The target was a stress-response A/B barrel domain-containing protein.

Target sequence: MILHQVAFTWRESVSDDDVRALTAALTEMATQIPSIRSYVAAPNLRVRPSDVDYAIAAIVDDEAGLAGYLDHPAHLAVYESHLGPMLASRHASQLPLSAGTLTA

Starting nanobody binder, numbered sequentially rather than by an antibody scheme: EVQLVESGGGLVQAGGSLRLSCVASGIIIEGSEMAWYRQPPGNERDWVATISGSHSVSADSVKGRFTVSRDNAKNTLYLQMNSLEPEDTATYYCWDEDRNIWGQGTLVTVSS

Backbone model:
Amino acid sequence: MILHQVAFTWRESVSDDDVRALTAALTEMATQIPSIRSYVAAPNLRVRPSDVDYAIAAIVDDEAGLAGYLDHPAHLAVYESHLGPMLASRHASQLPLSAGTLTA
Amino acid sequence: EVQLVESGGGLVQAGGSLRLSCVASGIIIEGSEMAWYRQPPGNERDWVATISGSHSVSADSVKGRFTVSRDNAKNTLYLQMNSLEPEDTATYYCWDEDRNIWGQGTLVTVSS
């Protein structure tokens, strides 16, 4: 399995309402994309000082599953409605993940 | 050296067309999420369009007029801009969203 993580920073014009709308849209998107096993999207808690405004994490089976997620029309619709106008920067990583190693 | 280099900007009259190119070197852009942004004079960068795989989305302000595409053999991202309007005047940047690498920009000026 693969853990896909993305950290975002926002443009100065982005409001708390914009972020809430994005979170709702990403949550709905994740229900529409079959290759996503698990998904979280939220503002950074900033328990430690950080320049990152927001992050997501997704669990998919393999590289084909990741491509199926990232190239999915539902994912691009979130860019069109939310992420495109909001983003200042983005950093992504993919980690190998064994079953049961990350649990709530 | 890793670079994204935009070209194809210039002066054009309203209603005209331009095609911008973004040539990548030191990286392969096939498979990356790639985008175009623009910065009007005195303003923040605004999103224009994003391409991922074979799918693309664009801002409402350019929908139907601008088309983003990619030529993997040439390692190049394109922006076809039709029916240009004076408010399209900006410096246009390409962005590799996965690597967080920006180009230096190409200026487009649309005269009335």

All structures and binding effects described here were computed rather than measured, and may be mistaken.

## Positions 50 and 100

The first mutant had isoleucine in place of the binder's Thr50 and leucine in place of Asn100. Thr50, in CDR2, had rested against the target's Tyr79, while Asn100, in CDR3, had touched its Arg90 and His91 and hydrogen-bonded to the latter. Evaluated together, the changes were predicted to hurt binding, and the starting design was kept. No reliable pose emerged. Leucine's side chain cannot hydrogen-bond, which may have mattered, but the two changes could not be separated.

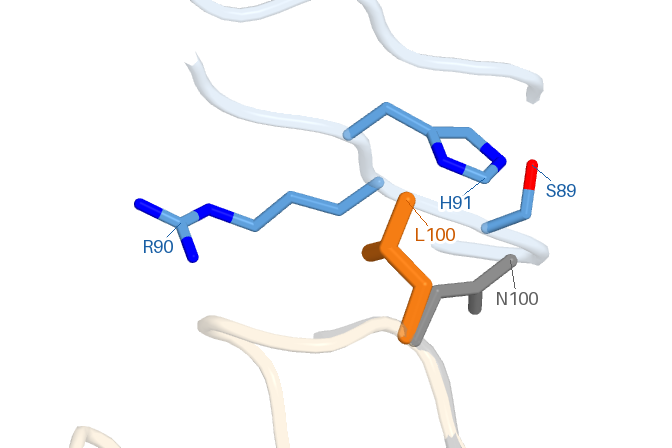
Leucine (orange) in place of Asn100 (gray), laid onto the earlier design's pose, with target Ser89, Arg90 and His91 (blue). These views use one predicted model apiece and draw its polar contacts as dashes; the description keeps to bonds found in a majority of the models.

## Position 52

Aspartate was put in place of Ser52, a CDR2 residue that hydrogen-bonded to the target's Asp71 and the backbone of its Leu70. In predicted binding, the advantage went to the starting design. The mutant could not be placed with confidence. A carboxylate cannot normally donate hydrogen bonds as serine does, and would probably have been repelled by Asp71.

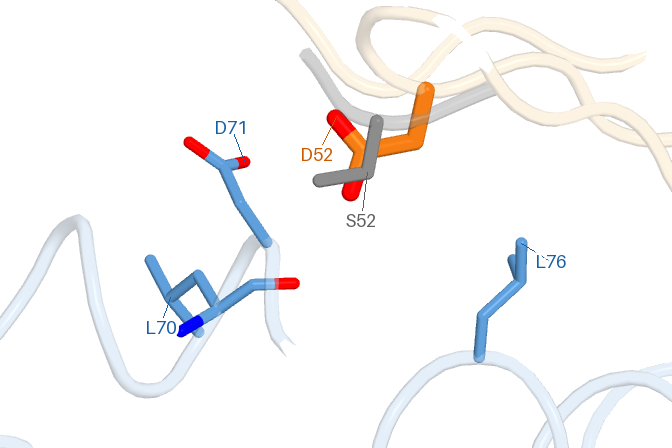
Aspartate in place of Ser52, with target Leu70, Asp71 and Leu76.

## Positions 56 and 97

This mutant carried alanine in place of Ser56 and threonine in place of Glu97. Ser56 had only grazed the target's Leu76; Glu97, in CDR3, had packed against and hydrogen-bonded to the target's Tyr79, with a backbone hydrogen bond to Arg90. Predicted binding improved, and the mutant became the best design so far. Ala56 remained peripheral, and Thr97 kept only the backbone bond. Removing a charge that was costly to bury may have helped, but the contacts alone did not explain the gain.

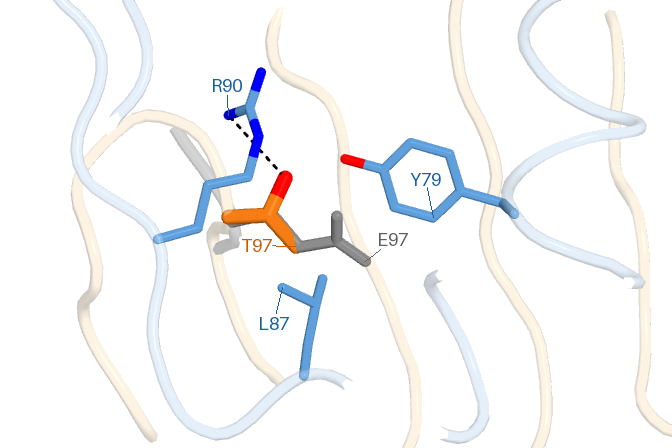
Threonine in place of Glu97, with target Tyr79, Leu87 and Arg90.

## Positions 50 and 98

Serine in place of Thr50 was combined with glutamate in place of Asp98. The threonine had contacted the target's Tyr79, and the CDR3 aspartate had formed a salt bridge with its Arg90. The pair was predicted to hurt binding severely and was dropped. No dependable pose was found. Although both changes were conservative, losing a methyl group beside the ring or lengthening the acidic side chain could have spoiled a close fit.

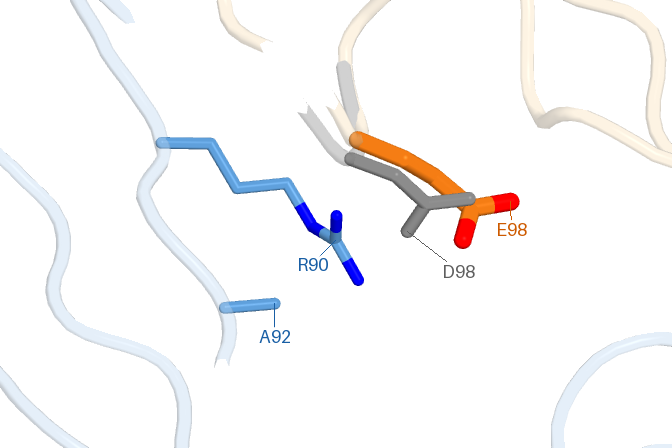
Glutamate in place of Asp98, with target Arg90 and Ala92.

## Position 97

Leucine was tried in place of Thr97, whose only contact was its backbone bond to the target's Arg90. Against the best design so far, predicted binding was roughly a tie, and threonine stayed. Leu97 preserved the bond and packed against the target's Tyr79 and Arg90, but the binder's Glu44 lost its packing with the target's Arg11, possibly offsetting the gain.

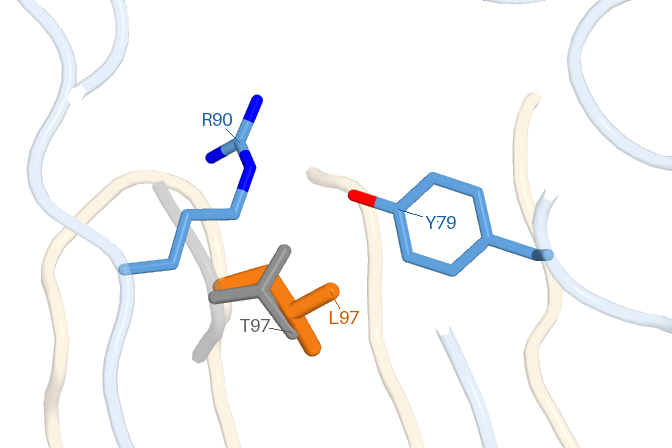
Leucine in place of Thr97, with target Tyr79 and Arg90.

## Position 95

The next mutant had asparagine in place of Trp95, a CDR3 residue lying across the target's Leu87, Ser89 and Arg90. Computed binding deteriorated, so tryptophan was retained. The model gave no trustworthy arrangement of the complex. A small amide presumably could not cover the stretch of loop and strand spanned by the broad indole ring.

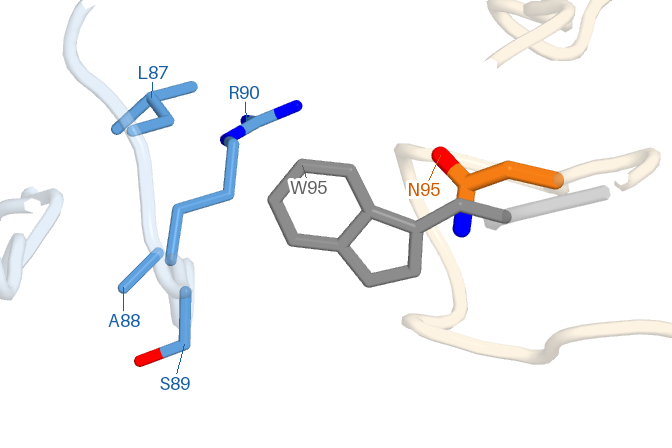
Asparagine in place of Trp95, with target Leu87, Ala88, Ser89 and Arg90.

## An aromatic residue at position 98

Phenylalanine in place of Asp98, the salt-bridge partner of the target's Arg90, was evaluated alone. It was predicted to hurt binding and was set aside. The pose was uncertain. Aromatic rings can stack against arginine, but here that possibility apparently did not compensate for the lost charge pair.

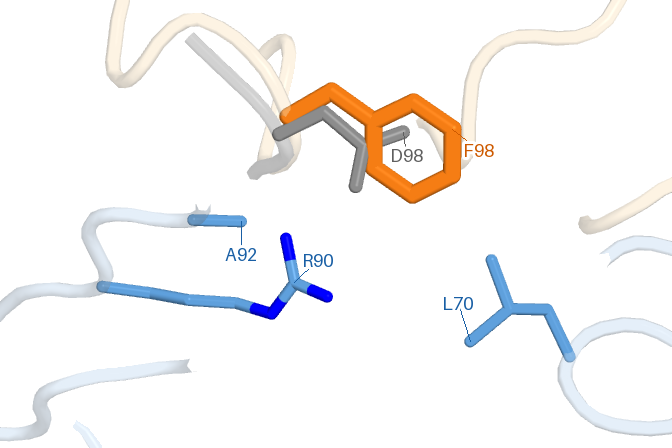
Phenylalanine in place of Asp98, with target Leu70, Arg90 and Ala92.

## A flexible residue at position 98

Methionine was then put in place of the same Asp98, opposite the target's Arg90. The predicted advantage lay with the best design so far, which was kept. Again no convincing pose emerged. With the phenylalanine result, this suggested a need for negative charge; the earlier glutamate mutant hinted that length mattered too, although it had also altered position 50.

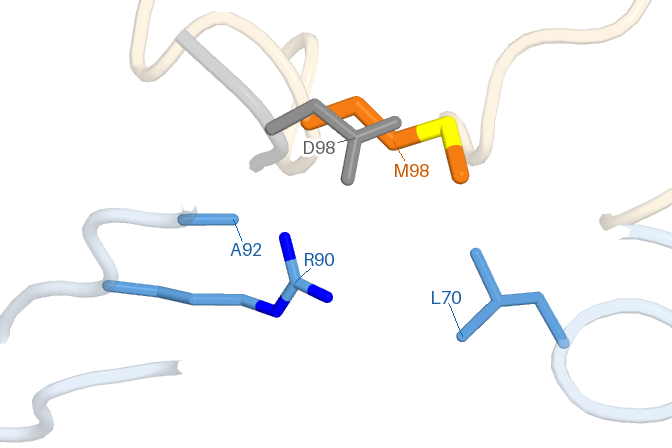
Methionine in place of Asp98, with target Leu70, Arg90 and Ala92.

## Positions 31 and 55

Histidine in place of Gly31 accompanied valine in place of His55. Gly31, in CDR1, had no stable target contact, whereas His55, in CDR2, touched the target's Leu76 and hydrogen-bonded to the backbone of its Asp71. Predicted binding improved, and both changes were carried forward. His31 made no steady contact either. Val55 gave up the hydrogen bond but sat against the target's Pro73 and Leu76, and the binder's Ser52 now reached Leu76 too. This nonpolar patch plausibly suited valine, though an indirect contribution from His31 could not be excluded.

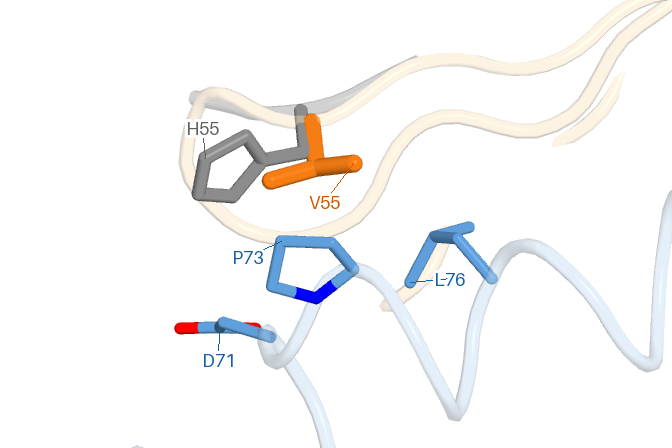
Valine in place of His55, with target Asp71, Pro73 and Leu76.

## Positions 33 and 50

This mutant had methionine in place of Glu33 and leucine in place of Thr50. Both original residues contacted the target's Tyr79, and Glu33, in CDR1, also hydrogen-bonded to it at this stage. The pair was predicted to help binding greatly and became the best design so far. Met33 packed against Tyr79, and Leu50 against both Tyr79 and the target's Leu76. The binder's Trp47 lost contact with Tyr79, while its Asp60 no longer lay near the target's like-charged Glu80. Better nonpolar coverage of the helix and less repulsion were plausible causes, but neither change could be credited alone.

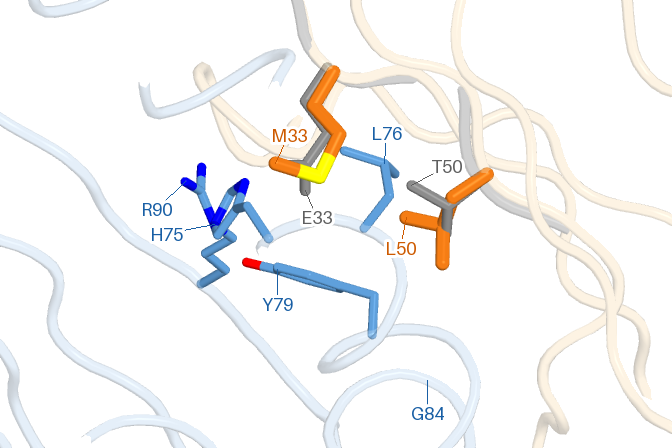
Methionine in place of Glu33 and leucine in place of Thr50, with target His75, Leu76, Tyr79, Gly84 and Arg90.

## Position 97 in a new background

Leucine was again put in place of Thr97, which still made only its backbone bond to the target's Arg90. In predicted binding, the advantage went to the mutant, and Leu97 was adopted. It added the same packing against the target's Tyr79 and Arg90 as before, now with no loss elsewhere. Its value thus seemed to depend on context, perhaps on having Met33 and Leu50 around the same tyrosine.

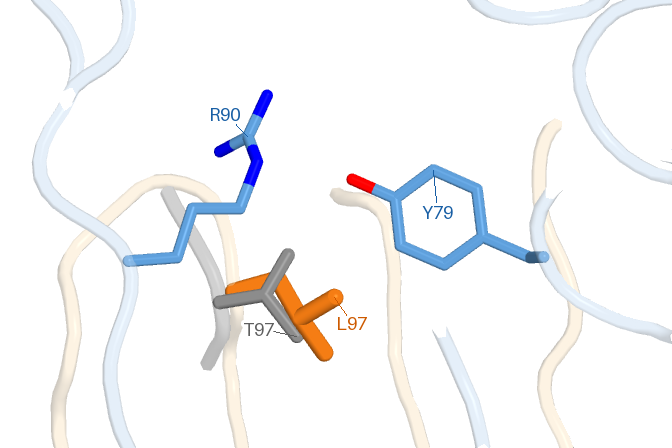
Leucine in place of Thr97, with target Tyr79 and Arg90.

## Positions 50 and 97

Alanine in place of Leu50 was paired with asparagine in place of Leu97. Both leucines had touched the target's Tyr79, with Leu50 also reaching Leu76 and Leu97 reaching Arg90. Computed binding deteriorated sharply, and the leucines stayed. Ala50 merely brushed Leu76, while Asn97 kept leucine's contacts and added a hydrogen bond to Tyr79. Other contacts shifted, with the binder's Met33 exchanging the target's His75 for Leu76. The new bond probably could not repay the loss of nonpolar bulk.

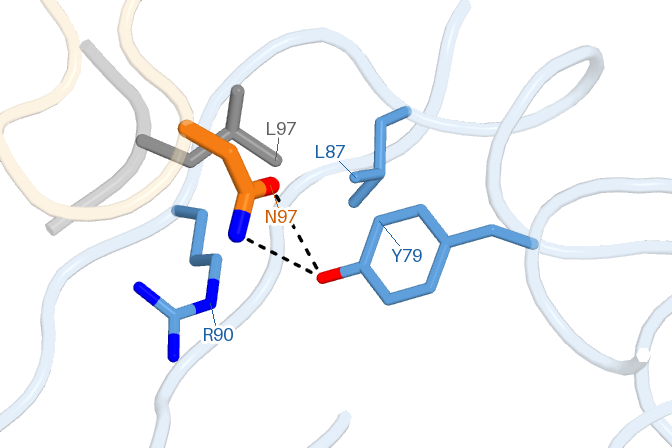
Asparagine in place of Leu97, with target Tyr79, Leu87 and Arg90.

## Positions 56 and 99

Serine in place of Ala56 and alanine in place of Arg99 were evaluated together. Ala56 had lightly touched the target's Leu76, and Arg99 had no consistent partner. They were predicted neither to help nor to hurt appreciably, and were not kept. Neither new residue made steady contact, as expected of peripheral positions.

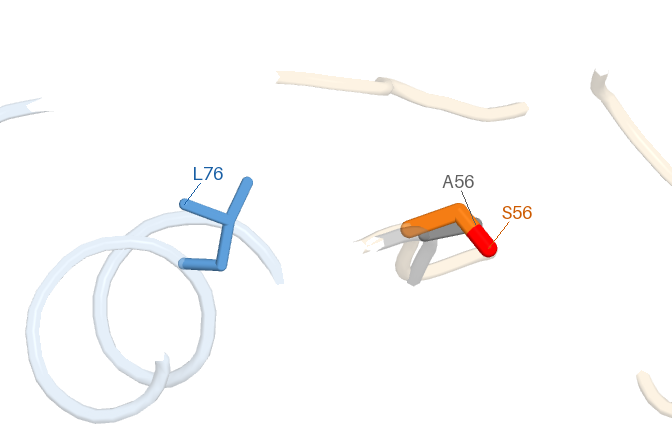
Serine in place of Ala56, with target Leu76.

## Hydrophobic shape at positions 50 and 97

Phenylalanine was put in place of Leu50, which lay against the target's Leu76 and Tyr79, and valine in place of Leu97, which lay against its Tyr79 and Arg90. The prediction favored the best design so far, which was retained. Phe50 kept Tyr79 but traded Leu76 for the target's Gly84, and Val97 held only Arg90. The binder's Met33 and Trp95 also lost the target's His75 and Ser89, respectively. Hydrophobicity alone seemed insufficient: the ring may have been too bulky, or valine too short.

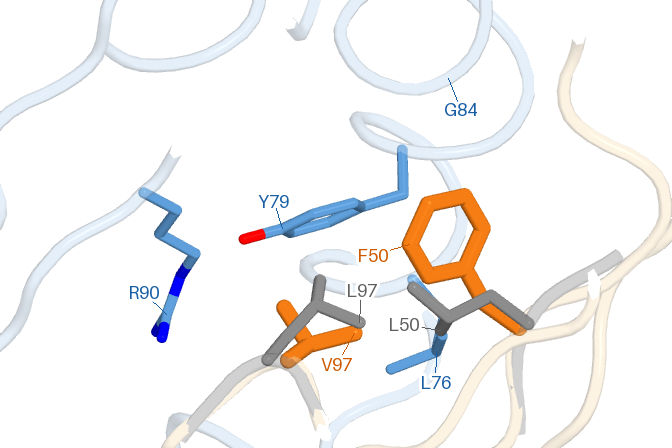
Phenylalanine in place of Leu50 and valine in place of Leu97, with target Leu76, Tyr79, Gly84 and Arg90.

## Aromatic and basic residues at positions 33 and 50

This mutant carried phenylalanine in place of Met33, which had touched the target's His75 and Tyr79, and lysine in place of Leu50, which had touched its Leu76 and Tyr79. Predicted binding fell steeply, and both changes were discarded. Phe33 added contact with Leu76, but Lys50 retained only Tyr79. The binder's Val55 and Leu97 lost the target's Pro73 and Tyr79, respectively, and its Asp60 again approached the target's Glu80. A partly buried charge or a crowding ring may have displaced the binder.

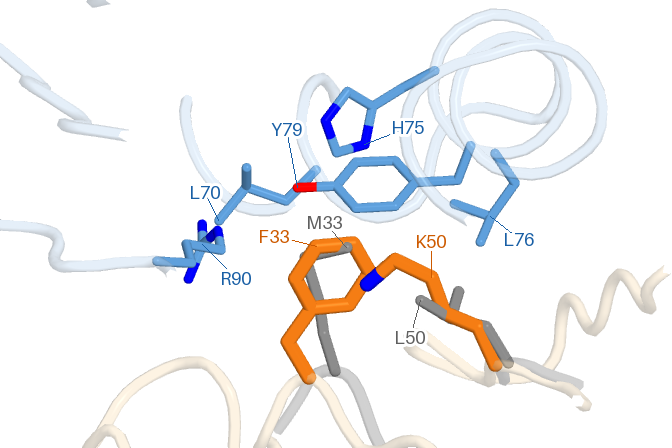
Phenylalanine in place of Met33 and lysine in place of Leu50, with target Leu70, His75, Leu76, Tyr79 and Arg90.

## Positions 50, 57 and 97

Three changes were combined: serine in place of Leu50, methionine in place of Val57 and isoleucine in place of Leu97. The old residues had packed, respectively, against the target's Leu76 and Tyr79, Leu76 and Glu80, and Tyr79 and Arg90. The combination was predicted to hurt binding badly and was rejected. Met57 and Ile97 preserved their predecessors' contacts, whereas Ser50 made no stable contact. A gap at position 50 was the likeliest cause, consistent with the earlier serine and alanine mutants, although none isolated it.

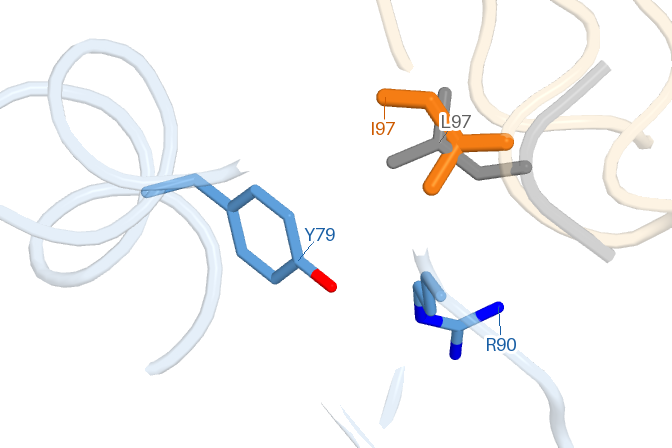
Isoleucine in place of Leu97, with target Tyr79 and Arg90.

## Positions 32, 50 and 58

Histidine in place of Ser32, threonine in place of Leu50 and tyrosine in place of Ser58 were introduced together. Ser32 had no steady target contact, Leu50 lay against the target's Leu76 and Tyr79, and Ser58 skimmed its Glu80. The predicted advantage went to the mutant, and all three changes were kept. Thr50 held both of leucine's contacts, and the binder's Trp47 regained Tyr79, although its Glu44 lost some contact with the target's Arg11 and Glu12. His32 and Tyr58 were no more engaged than the serines, so the source of the gain was unclear. Leucine was evidently not essential at position 50.

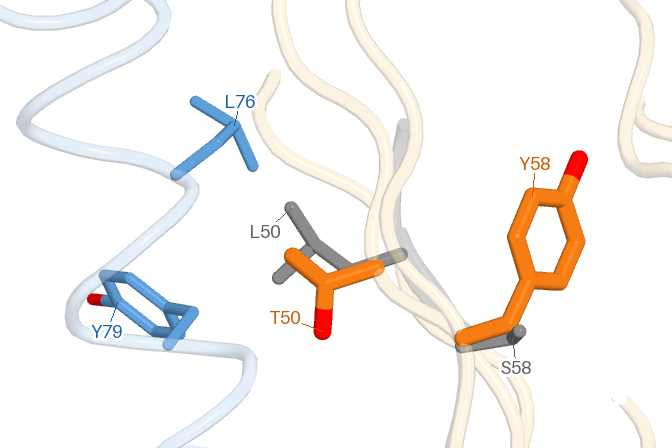
Threonine in place of Leu50 and tyrosine in place of Ser58, with target Leu76 and Tyr79.

## The resulting design

This last mutant was the best overall, with a confidently modelled interface and far better predicted binding than the start. It carried His31, His32, Met33, Val55, Ala56, Tyr58 and Leu97, with position 50 restored to threonine.

Final sequence: EVQLVESGGGLVQAGGSLRLSCVASGIIIEHHMMAWYRQPPGNERDWVATISGSVAVYADSVKGRFTVSRDNAKNTLYLQMNSLEPEDTATYYCWDLDRNIWGQGTLVTVSS

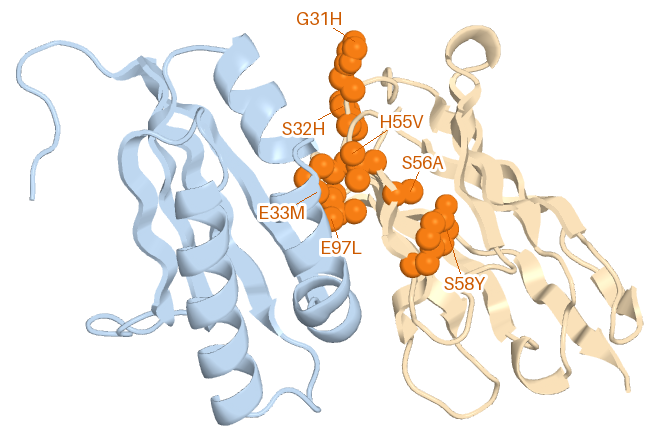
The final complex, with the target pale blue, the binder pale orange and side chains differing from the start as orange spheres.

The predictions favored close, uncharged packing over the target's Pro73, His75, Leu76 and Tyr79, supplied by the binder's Met33, Val55, Val57 and Leu97, with threonine or leucine at position 50. Mutants with alanine, serine, isoleucine, phenylalanine or lysine at 50 all fared worse, though always alongside other changes. The binder's framework added Trp47 against the same helical region, Tyr37 bonded to the backbone of the target's Gly84, and salt bridges from Glu44 and Asp46 to the target's Arg11 and from Lys63 to its Glu80; none of these was varied.

Single changes gave the clearest guidance. The predictions favored a small hydrogen-bond donor at binder position 52 beside the target's Asp71, a large aromatic at 95 over its Leu87 to Arg90, and aspartate at 98 opposite Arg90, with the backbone of 97 and the side chain of Asn100 bonding to the target's Arg90 and His91. They argued against placing an acid beside Asp71, shrinking Trp95, or exchanging the salt bridge at 98 for hydrophobic bulk.